# Redesigning a minibinder against a peptidyl-prolyl cis-trans isomerase

The starting design is a 67-residue minibinder whose fold includes an opening helix and three strands joined by loops. It has no reliably predicted resting place on its target, a peptidyl-prolyl cis-trans isomerase. None of these binders has been made or assayed, so all structures and binding effects are predictions.

Target sequence: MADARYAVLHTSAGPIRLELFGNHAPKTVRNFVELAEGTREGATDPRTGAPIKGPYYDGTPFHRVIDGFMIQTGDPTGTGRGGPGYTFADEIHPELVFDKPYLLAMANAGPGTNGSQFFITTAPTSWLNRKHTIFGVVADAESQKIVDSISSTATDPMDRPLEPLVIERIEIER

Starting design: MTLEEELEELEEKGLIEFFPVKTKKYKLIFVFFKDKMMPEVYYVNGKHSGKSKEEILEEIKEKAKKS

Here is the predicted structure of the unmutated complex.
């Protein structure tokens, strides 16, 4: 399988191009890419409990958005509790820390609980250092503007966008 | 007794870890409960919250008991 270098999240707010850190977080990048393309063996659709039948992330909302912190997505149910039916280990690299905005990282519920949910930061978030696998970065200023536009959307008291924002599809660039 | 002073007491007891953060629009408090790696985020002077300092503190104390 050719190495994935970039992913483009085609969102309802516009495209976000992400550089993927396949050398620092190879298992995490593989998981993300295979879910995005619908090729992840053993993945289940959390909406149905059945094996996935195509791209896992298509139609997935940004379900938790906190201006000044991050935008979170990757749960097709939109509840914050959905995942692909498995978990896998963290890939914490000592060179990768939350010292700048626009980092791509896995959400989790504690050590070794990575599934499908991920977030993109909009500020330095050093209190997350070594708690989350960093596996990429927003690749360009145009994409950063799209991230910022999502981050500043109006939200309800549970930090859910009032107007839905979704990943329409993910394009993997090799 | 400010909210932060109360949270410092909980932190000294080992029940939580917290980080106040000021953004352009909001003052936020990130709270890590025992055995959790994602923080709960509280809007101190906020947005939708409408929660008083006392309500935020009570919620944090309640969650700290369960961790």
């Amino acid at each position: 399988m050719a190495d994935a270098r970039y992913a483009v999240l085609h969102t309802s707010a516009g495209p976000i191009r992400l550089e993927l850190f396949g050398n620092h977080a190879p298992k995490t990048v593989r998981n993300f890419v295979e879910l995005a393309e619908g090729t992840r063996e053993g993945a289940t659709d959390p909406r149905t409990g059945a094996p996935i039948k195509g791209p896992y992330y298509d139609g997935t909302p940004f379900h938790r958005v906190i201006d000044g912190f991050m935008i979170q997505t990757g749960d097709p149910t939109g509840t914050g509790r959905g995942g692909p039916g498995y978990t896998f280990a963290d890939e914490i690299h000592p060179e990768l820390v939350f010292d700048k905005p626009y980092l791509l990282a896995m959400a989790n519920a504690g050590p070794g609980t990575n599934g499908s949910q991920f977030f993109i930061t909009t500020a330095p978030t050093s209190w997350l250092n070594r708690k989350h696998t960093i596996f990429g970065v927003v690749a360009d200023a145009e994409s950063q503007k799209i991230v910022d536009s999502i981050s500043s959307t109006a939200t309800d008291p549970m930090d859910r966008p009032l107007e839905p924002l979704v990943i329409e599809r993910i394009e993997i660039e090799r | 007794m400010t909210l932060e002073e109360e949270l410092e007491e909980l932190e000294e007891k080992g029940l939580i870890e917290f980080f106040p953060v000021k953004t352009k629009k909001y003052k936020l408090i990130f709270v890590f409960f025992k055995d959790k790696m994602m923080p709960e985020v509280y809007y101190v002077n906020g947005k939708h919250s409408g929660k008083s300092k006392e309500e935020i503190l009570e919620e944090i104390k309640e969650k700290a008991k369960k961790s």

Each design makes one or more replacements in the incumbent, the best binder so far.

## F19Y + F32P + P39I

Were the binder to take on F19Y + F32P + P39I, the predicted result would be weaker binding. Proline at position 32 removes a backbone hydrogen-bond donor from the second strand and may disturb the sheet. Neither version docks convincingly, however, so contacts cannot settle the cause. The starting design remains the incumbent.

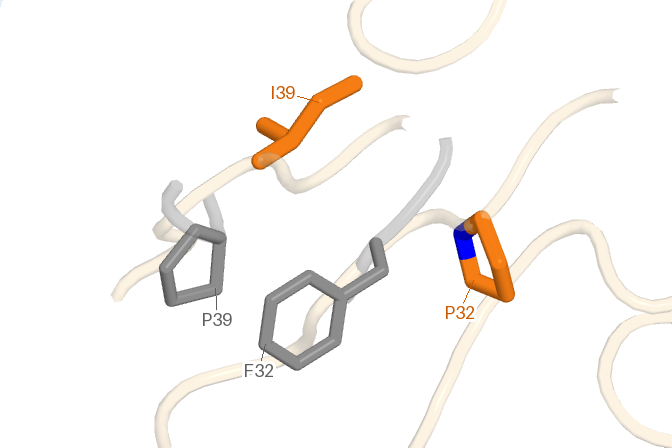
F32P and P39I, with the old binder laid onto the new pose, old side chains gray and new ones orange; target residues, blue in close-ups, are too distant to appear here. In every panel, a dashed line is a polar contact in that particular model; some don't hold up in repeat predictions, and the text doesn't count them.

## K25R

For the variant K25R, the computed verdict is roughly neutral for binding. One long, positive side chain replaces another in a loop, and the binder's placement stays uncertain. The replacement is dropped.

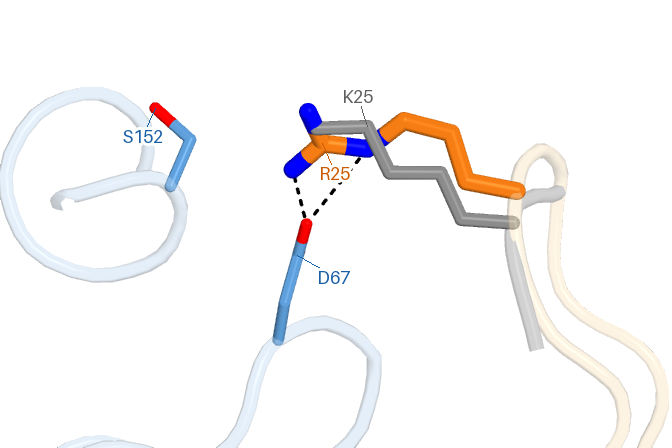
K25R with target D67 and S152.

## M38I + K47Y

With M38I + K47Y, the predicted affinity stays about where it was. These loop replacements exchange a flexible hydrophobic side chain for a branched one and a charge for an aromatic ring. There is still no dependable interface to interpret, and neither is kept.

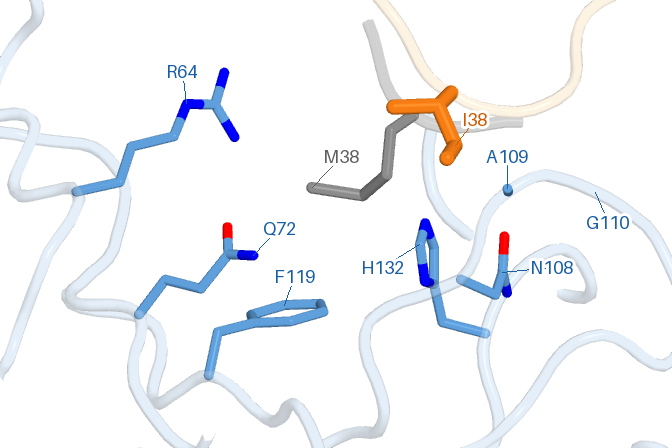
M38I with target residues including R64, Q72, F119 and H132.

## M37N

Predicted binding with M37N improves greatly. The binder, previously unsettled, now takes a defined position. Its loop residue N37 hydrogen-bonds to target N108 and the backbone of target K131, while its own backbone bonds to target H132. It also nestles against target N108, G110 and K131.

Unlike methionine, asparagine ends in a compact amide that readily donates and accepts hydrogen bonds, which probably lets it anchor between these polar target loops. This design becomes the incumbent.

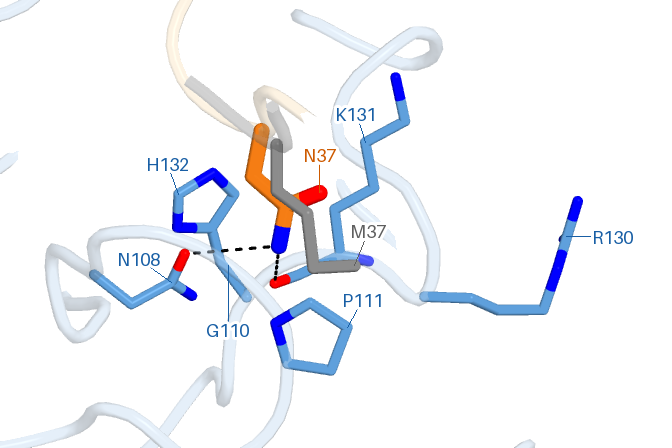
M37N with target residues including N108, G110, K131 and H132.

## F19H + H48N

Were the binder to adopt F19H + H48N, essentially no change in binding would be expected. In the first strand, H19 rests against target W127 as phenylalanine did. In a loop, N48 gives up histidine's hydrogen bonds to target T155 and the backbone of target D156. Binder K47 may compensate, gaining a hydrogen bond to target T155 and a salt bridge to target D159. The incumbent stands.

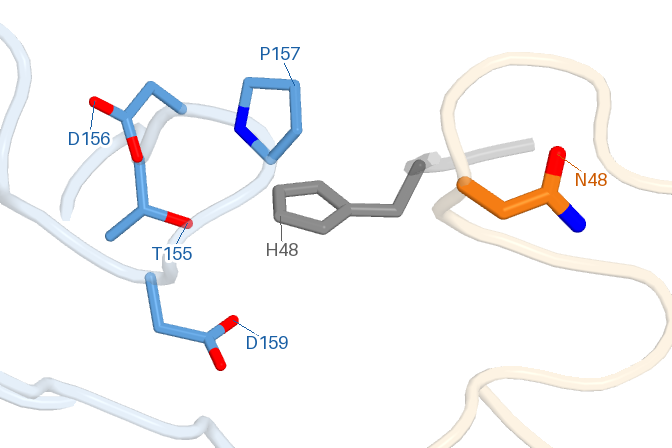
H48N with target T155, D156, P157 and D159.

## E8K + F19H + Y26Q

The change E8K + F19H + Y26Q is predicted to stabilize binding. Where Y26 in the second strand only grazes target D67, Q26 hydrogen-bonds to that residue's backbone. H19 preserves the contact with target W127, and helix position 8 has no lasting contact before or after. Binder Y43 also gains packing against target D159, and binder H48 against target D156 and P157.

Glutamine's flexible amide is a plausible source of the gain, although it is not tested alone. All three replacements enter the incumbent.

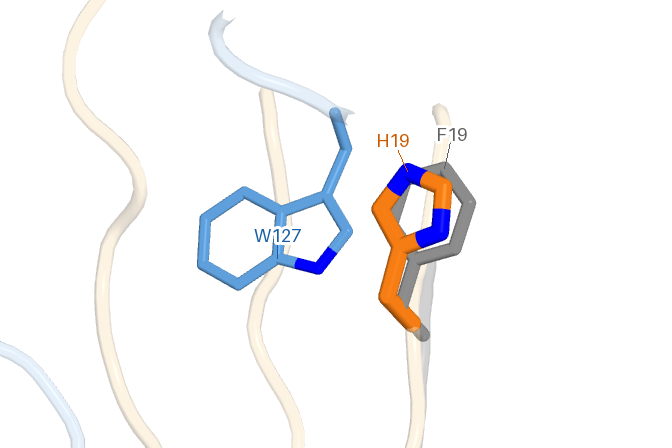
F19H with target W127.

## Y43L

With Y43L, the modelled affinity falls sharply. Y43, in the third strand, lies against target D159 and hydrogen-bonds to it, whereas leucine makes no persistent contact. Binder H48 also loses both its hydrogen bonds to the target, and binder N37 its packing against target N108. New contacts from binder V21 and L28 do not make up the difference.

Tyrosine's hydroxyl suits a carboxylate partner, and this link appears to steady the wider interface. Y43 stays.

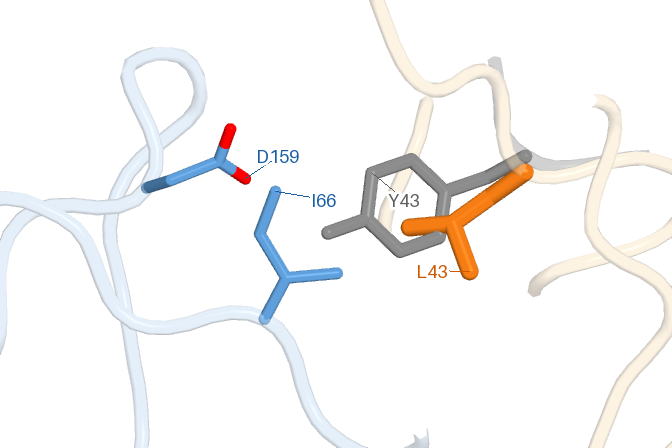
Y43L with target I66 and D159.

## L28F + F30P + H48N

Binding with L28F + F30P + H48N is predicted to improve. In the second strand, L28 only brushes target I66 and D67, but the larger F28 covers target I66, G68 and F69. P30 keeps phenylalanine's contact with target W127 while giving up target F69. N48 sheds histidine's hydrogen bonds and merely skims target P157. Elsewhere, binder M38 gains contact with target A107.

Better coverage of a hydrophobic patch may outweigh the losses, though the three effects cannot be separated. This design is the new incumbent.

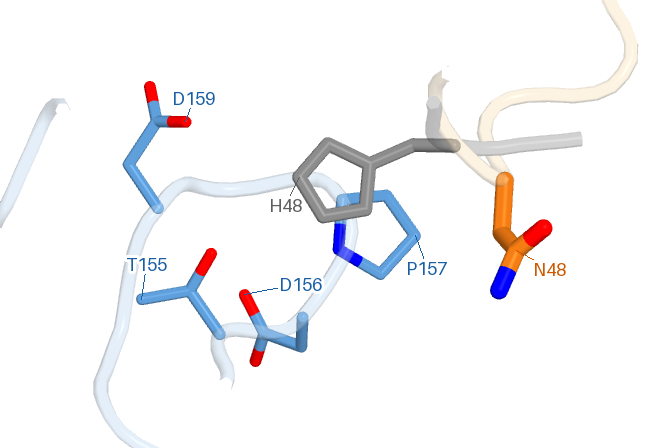
H48N alongside target T155, D156, P157 and D159.

## F32Q

Were the binder to take on F32Q, the expected result would be a large loss of binding. F32 projects from the second strand against target W127, L128 and K131. Glutamine loses the tryptophan and scarcely reaches the other two. A polar amide is probably a poor substitute for a broad ring on this largely nonpolar surface, even though binder P39 picks up contact with target L128. F32 stays.

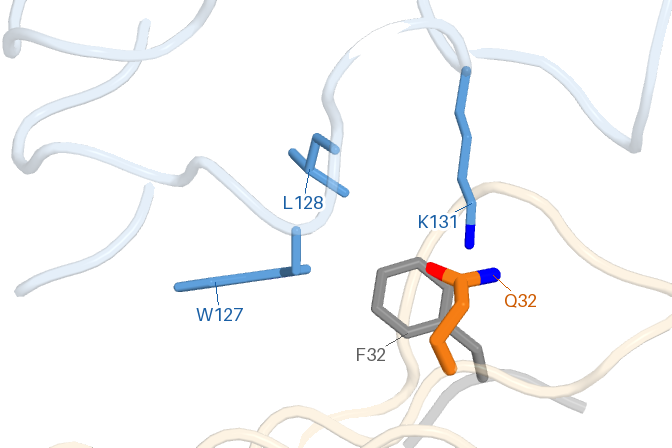
F32Q with target W127, L128 and K131.

## V21G + F32M

For V21G + F32M, the computed verdict is strongly destabilizing for binding. M32 retains target W127 and L128 but loses target K131, and G21 gives up valine's slight contact with target W127. Binder K25 and Q26 lose their polar links to target D67, although binder T23 now touches it.

Glycine may loosen its loop, and methionine, though hydrophobic, may lack the flat shape that position 32 needs. Either could contribute, and both are discarded.

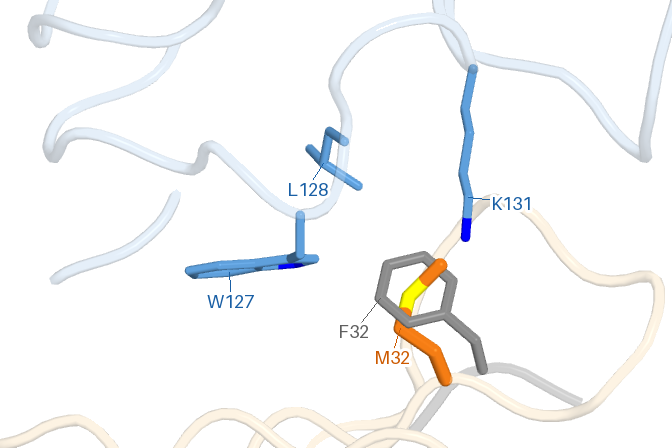
F32M with target W127, L128 and K131.

## P39M + E40Q + V41I

With P39M + E40Q + V41I, the predicted affinity drops steeply. Loop residue M39 keeps target F69 and adds target L128, but loses proline's backbone hydrogen bond to target R64. In the third strand, Q40 loses glutamate's faint contact with that arginine, and I41 keeps target F69 but loses target I66.

Binder F32 also comes away from target W127 and L128, suggesting that the added bulk disturbs neighbouring packing. The incumbent is unchanged.

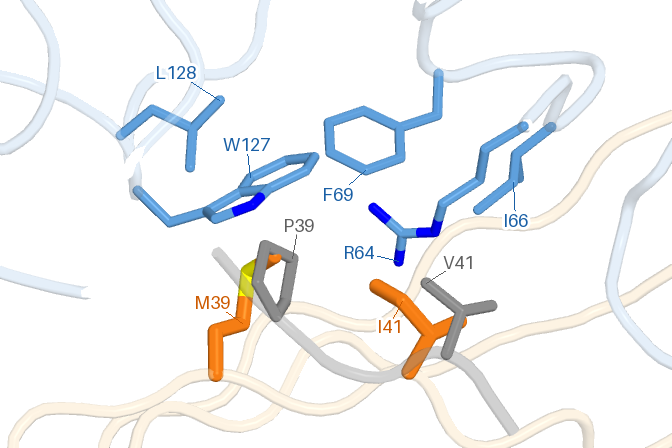
P39M and V41I with target R64, I66, F69, W127 and L128.

## K36M

Computed binding with K36M holds about level. This loop lysine only grazes target A109 and K131, and methionine grazes just the latter. Its charge seems to matter little at such a marginal contact, and the replacement is not adopted.

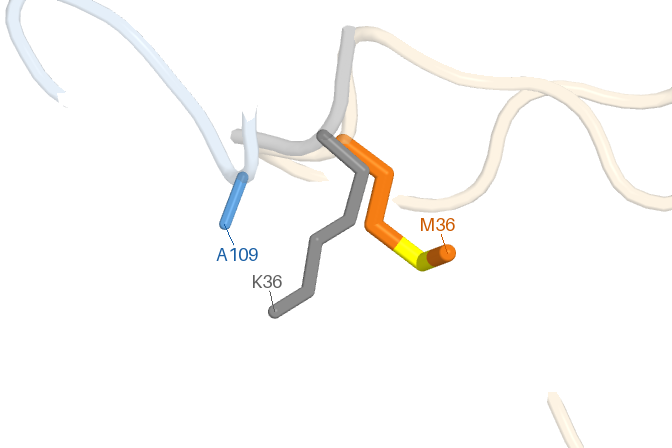
K36M with target A109.

## E17W + K25Y + N37T

Were the binder to acquire E17W + K25Y + N37T, much weaker binding would be predicted. Two salt bridges disappear, from binder E17 to target K131 and from binder K25 to target D67. W17 leans on target W127 instead, while Y25 finds no stable partner.

T37 retains the hydrogen bonds to target N108 and H132, but loses the one to target K131's backbone and the packing against target N108 and G110. Threonine seems too short to span the site as asparagine does, though the lost charges may matter as much. None is carried forward.

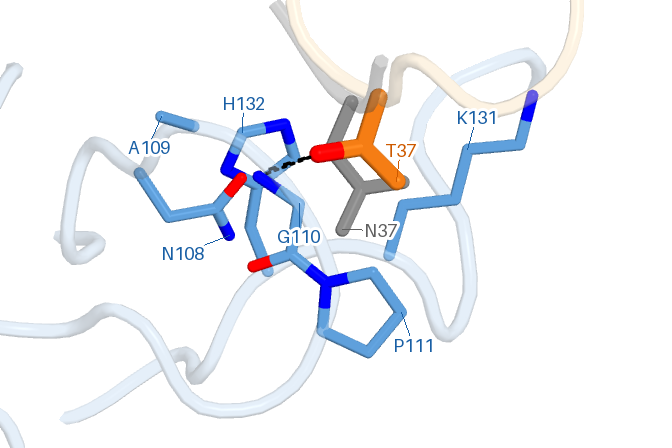
N37T with target residues including N108, G110, K131 and H132.

## Y42F + N45E

The variant Y42F + N45E is computed to be stabilizing for binding. Neither third-strand position has a sustained target contact before or after, so direct contacts do not explain the gain. Binder K47 exchanges a hydrogen bond to target T155 for a salt bridge to target D67, which may reflect an indirect effect. Both replacements join the incumbent.

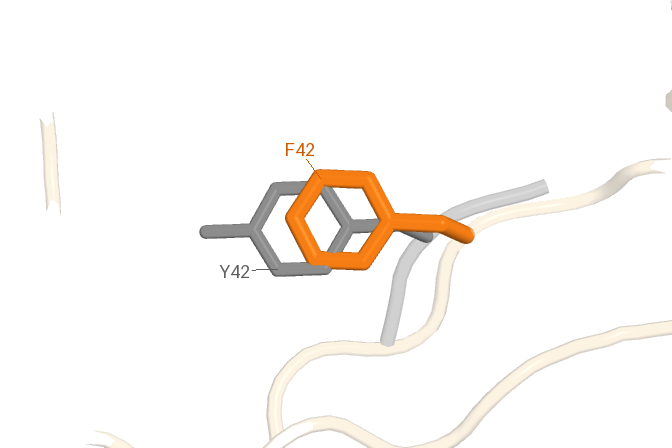
Y42F, with no target residue near enough to draw.

## E11Q + D35G + Y43F

With E11Q + D35G + Y43F, the expected affinity falls. Helix position 11 has no steady partner on the target, and loop position 35 skims target A109 and G110 either way. F43, lacking the hydroxyl, leaves target D159 for target I66, with which binder F28 loses contact. As with Y43L, the missing hydrogen bond is a likely cause. The incumbent stands.

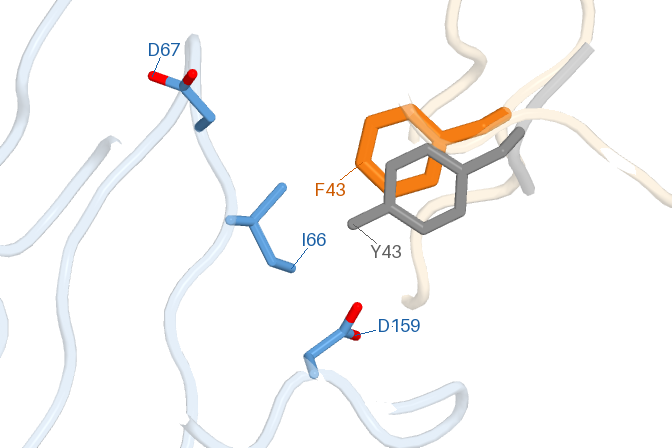
Y43F with target I66, D67 and D159.

## E17S + K25R + K47F

Modelled binding with E17S + K25R + K47F worsens. S17 loses the first strand's salt bridge to target K131, and F47 loses the loop's bridge to target D67. R25 forms its own bridge to that aspartate, which K25 now only brushes in the incumbent. The new charge pair apparently cannot repay those removed, and the design is set aside.

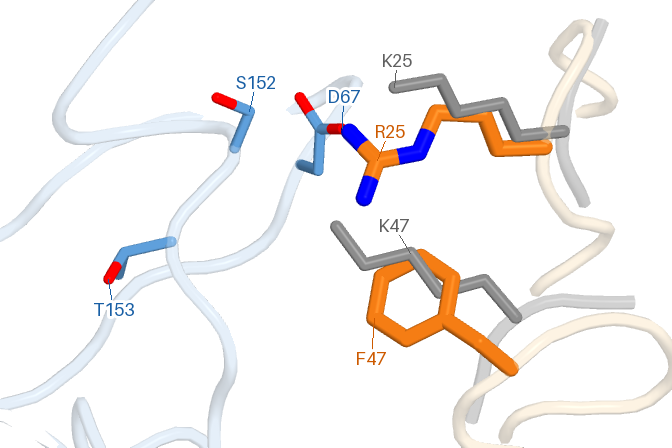
K47F and K25R with target D67, S152 and T153.

## D35G

Were the binder to take on D35G alone, predicted binding would be about the same. Both residues make only glancing contact with target A109 and G110. This suggests that the earlier loss with E11Q + D35G + Y43F comes from the other replacements, most plausibly Y43F. The incumbent keeps D35.

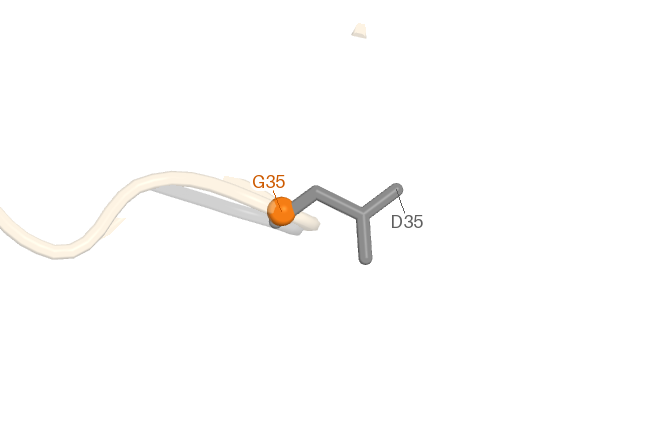
D35G, with no target residue close enough to show.

## F28A + D35L + M38I

For F28A + D35L + M38I, the predicted verdict is severely destabilizing, and the binder no longer has a reliable placement. Alanine removes the ring covering target I66, G68 and F69. Branched isoleucine may fit poorly where slender M38 meets target A107, F119 and H132, while L35 alters a marginal contact.

The blame cannot be divided. The earlier neutral design containing M38I offers little guidance, since it had no defined interface to lose. The incumbent is retained.

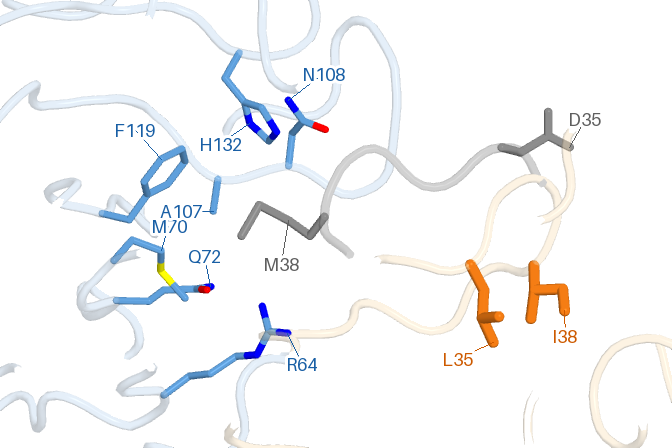
M38I and D35L, with the variant laid onto the earlier design's pose, near target residues including A107, F119 and H132.

## The final design

The best design carries E8K + F19H + Y26Q + L28F + F30P + M37N + Y42F + N45E + H48N. It is predicted to bind far better than the start, through a confidently modelled interface.

Final sequence: MTLEEELKELEEKGLIEFHPVKTKKQKFIPVFFKDKNMPEVFYVEGKNSGKSKEEILEEIKEKAKKS

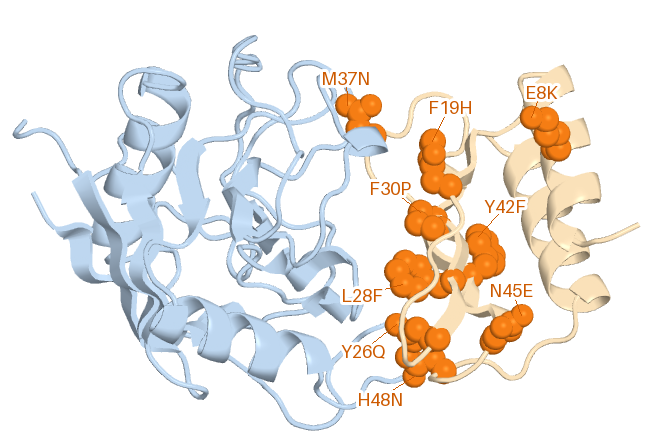
The whole final complex, with the target pale blue, the binder pale orange and side chains that differ from the start as orange spheres.

## What this target wants from a binder

The predictions favor a compact polar anchor at binder position 37, where asparagine hydrogen-bonds to target N108, K131 and H132. This is the only gain traced to a single replacement.

They also favor closely fitted, mostly nonpolar packing. Binder F28, P39 and V41 cover the patch around target I66 and F69, with the proline's backbone bonding to target R64. Binder H19, P30 and F32 gather around target W127, and binder M38 reaches target A107, F119 and H132. Around these patches, the preferred polar partners are binder Y43 for target D159, binder E17 for target K131, and binder Q26 and K47 for target D67.

The clearest predicted liabilities are replacing the ring at binder position 32 with a polar amide and the tyrosine at 43 with leucine. Combined replacements also argue, less directly, against shrinking position 28, shortening 37, enlarging 39 and 41, or removing the salt bridges. Binder positions 35 and 36 appear more forgiving.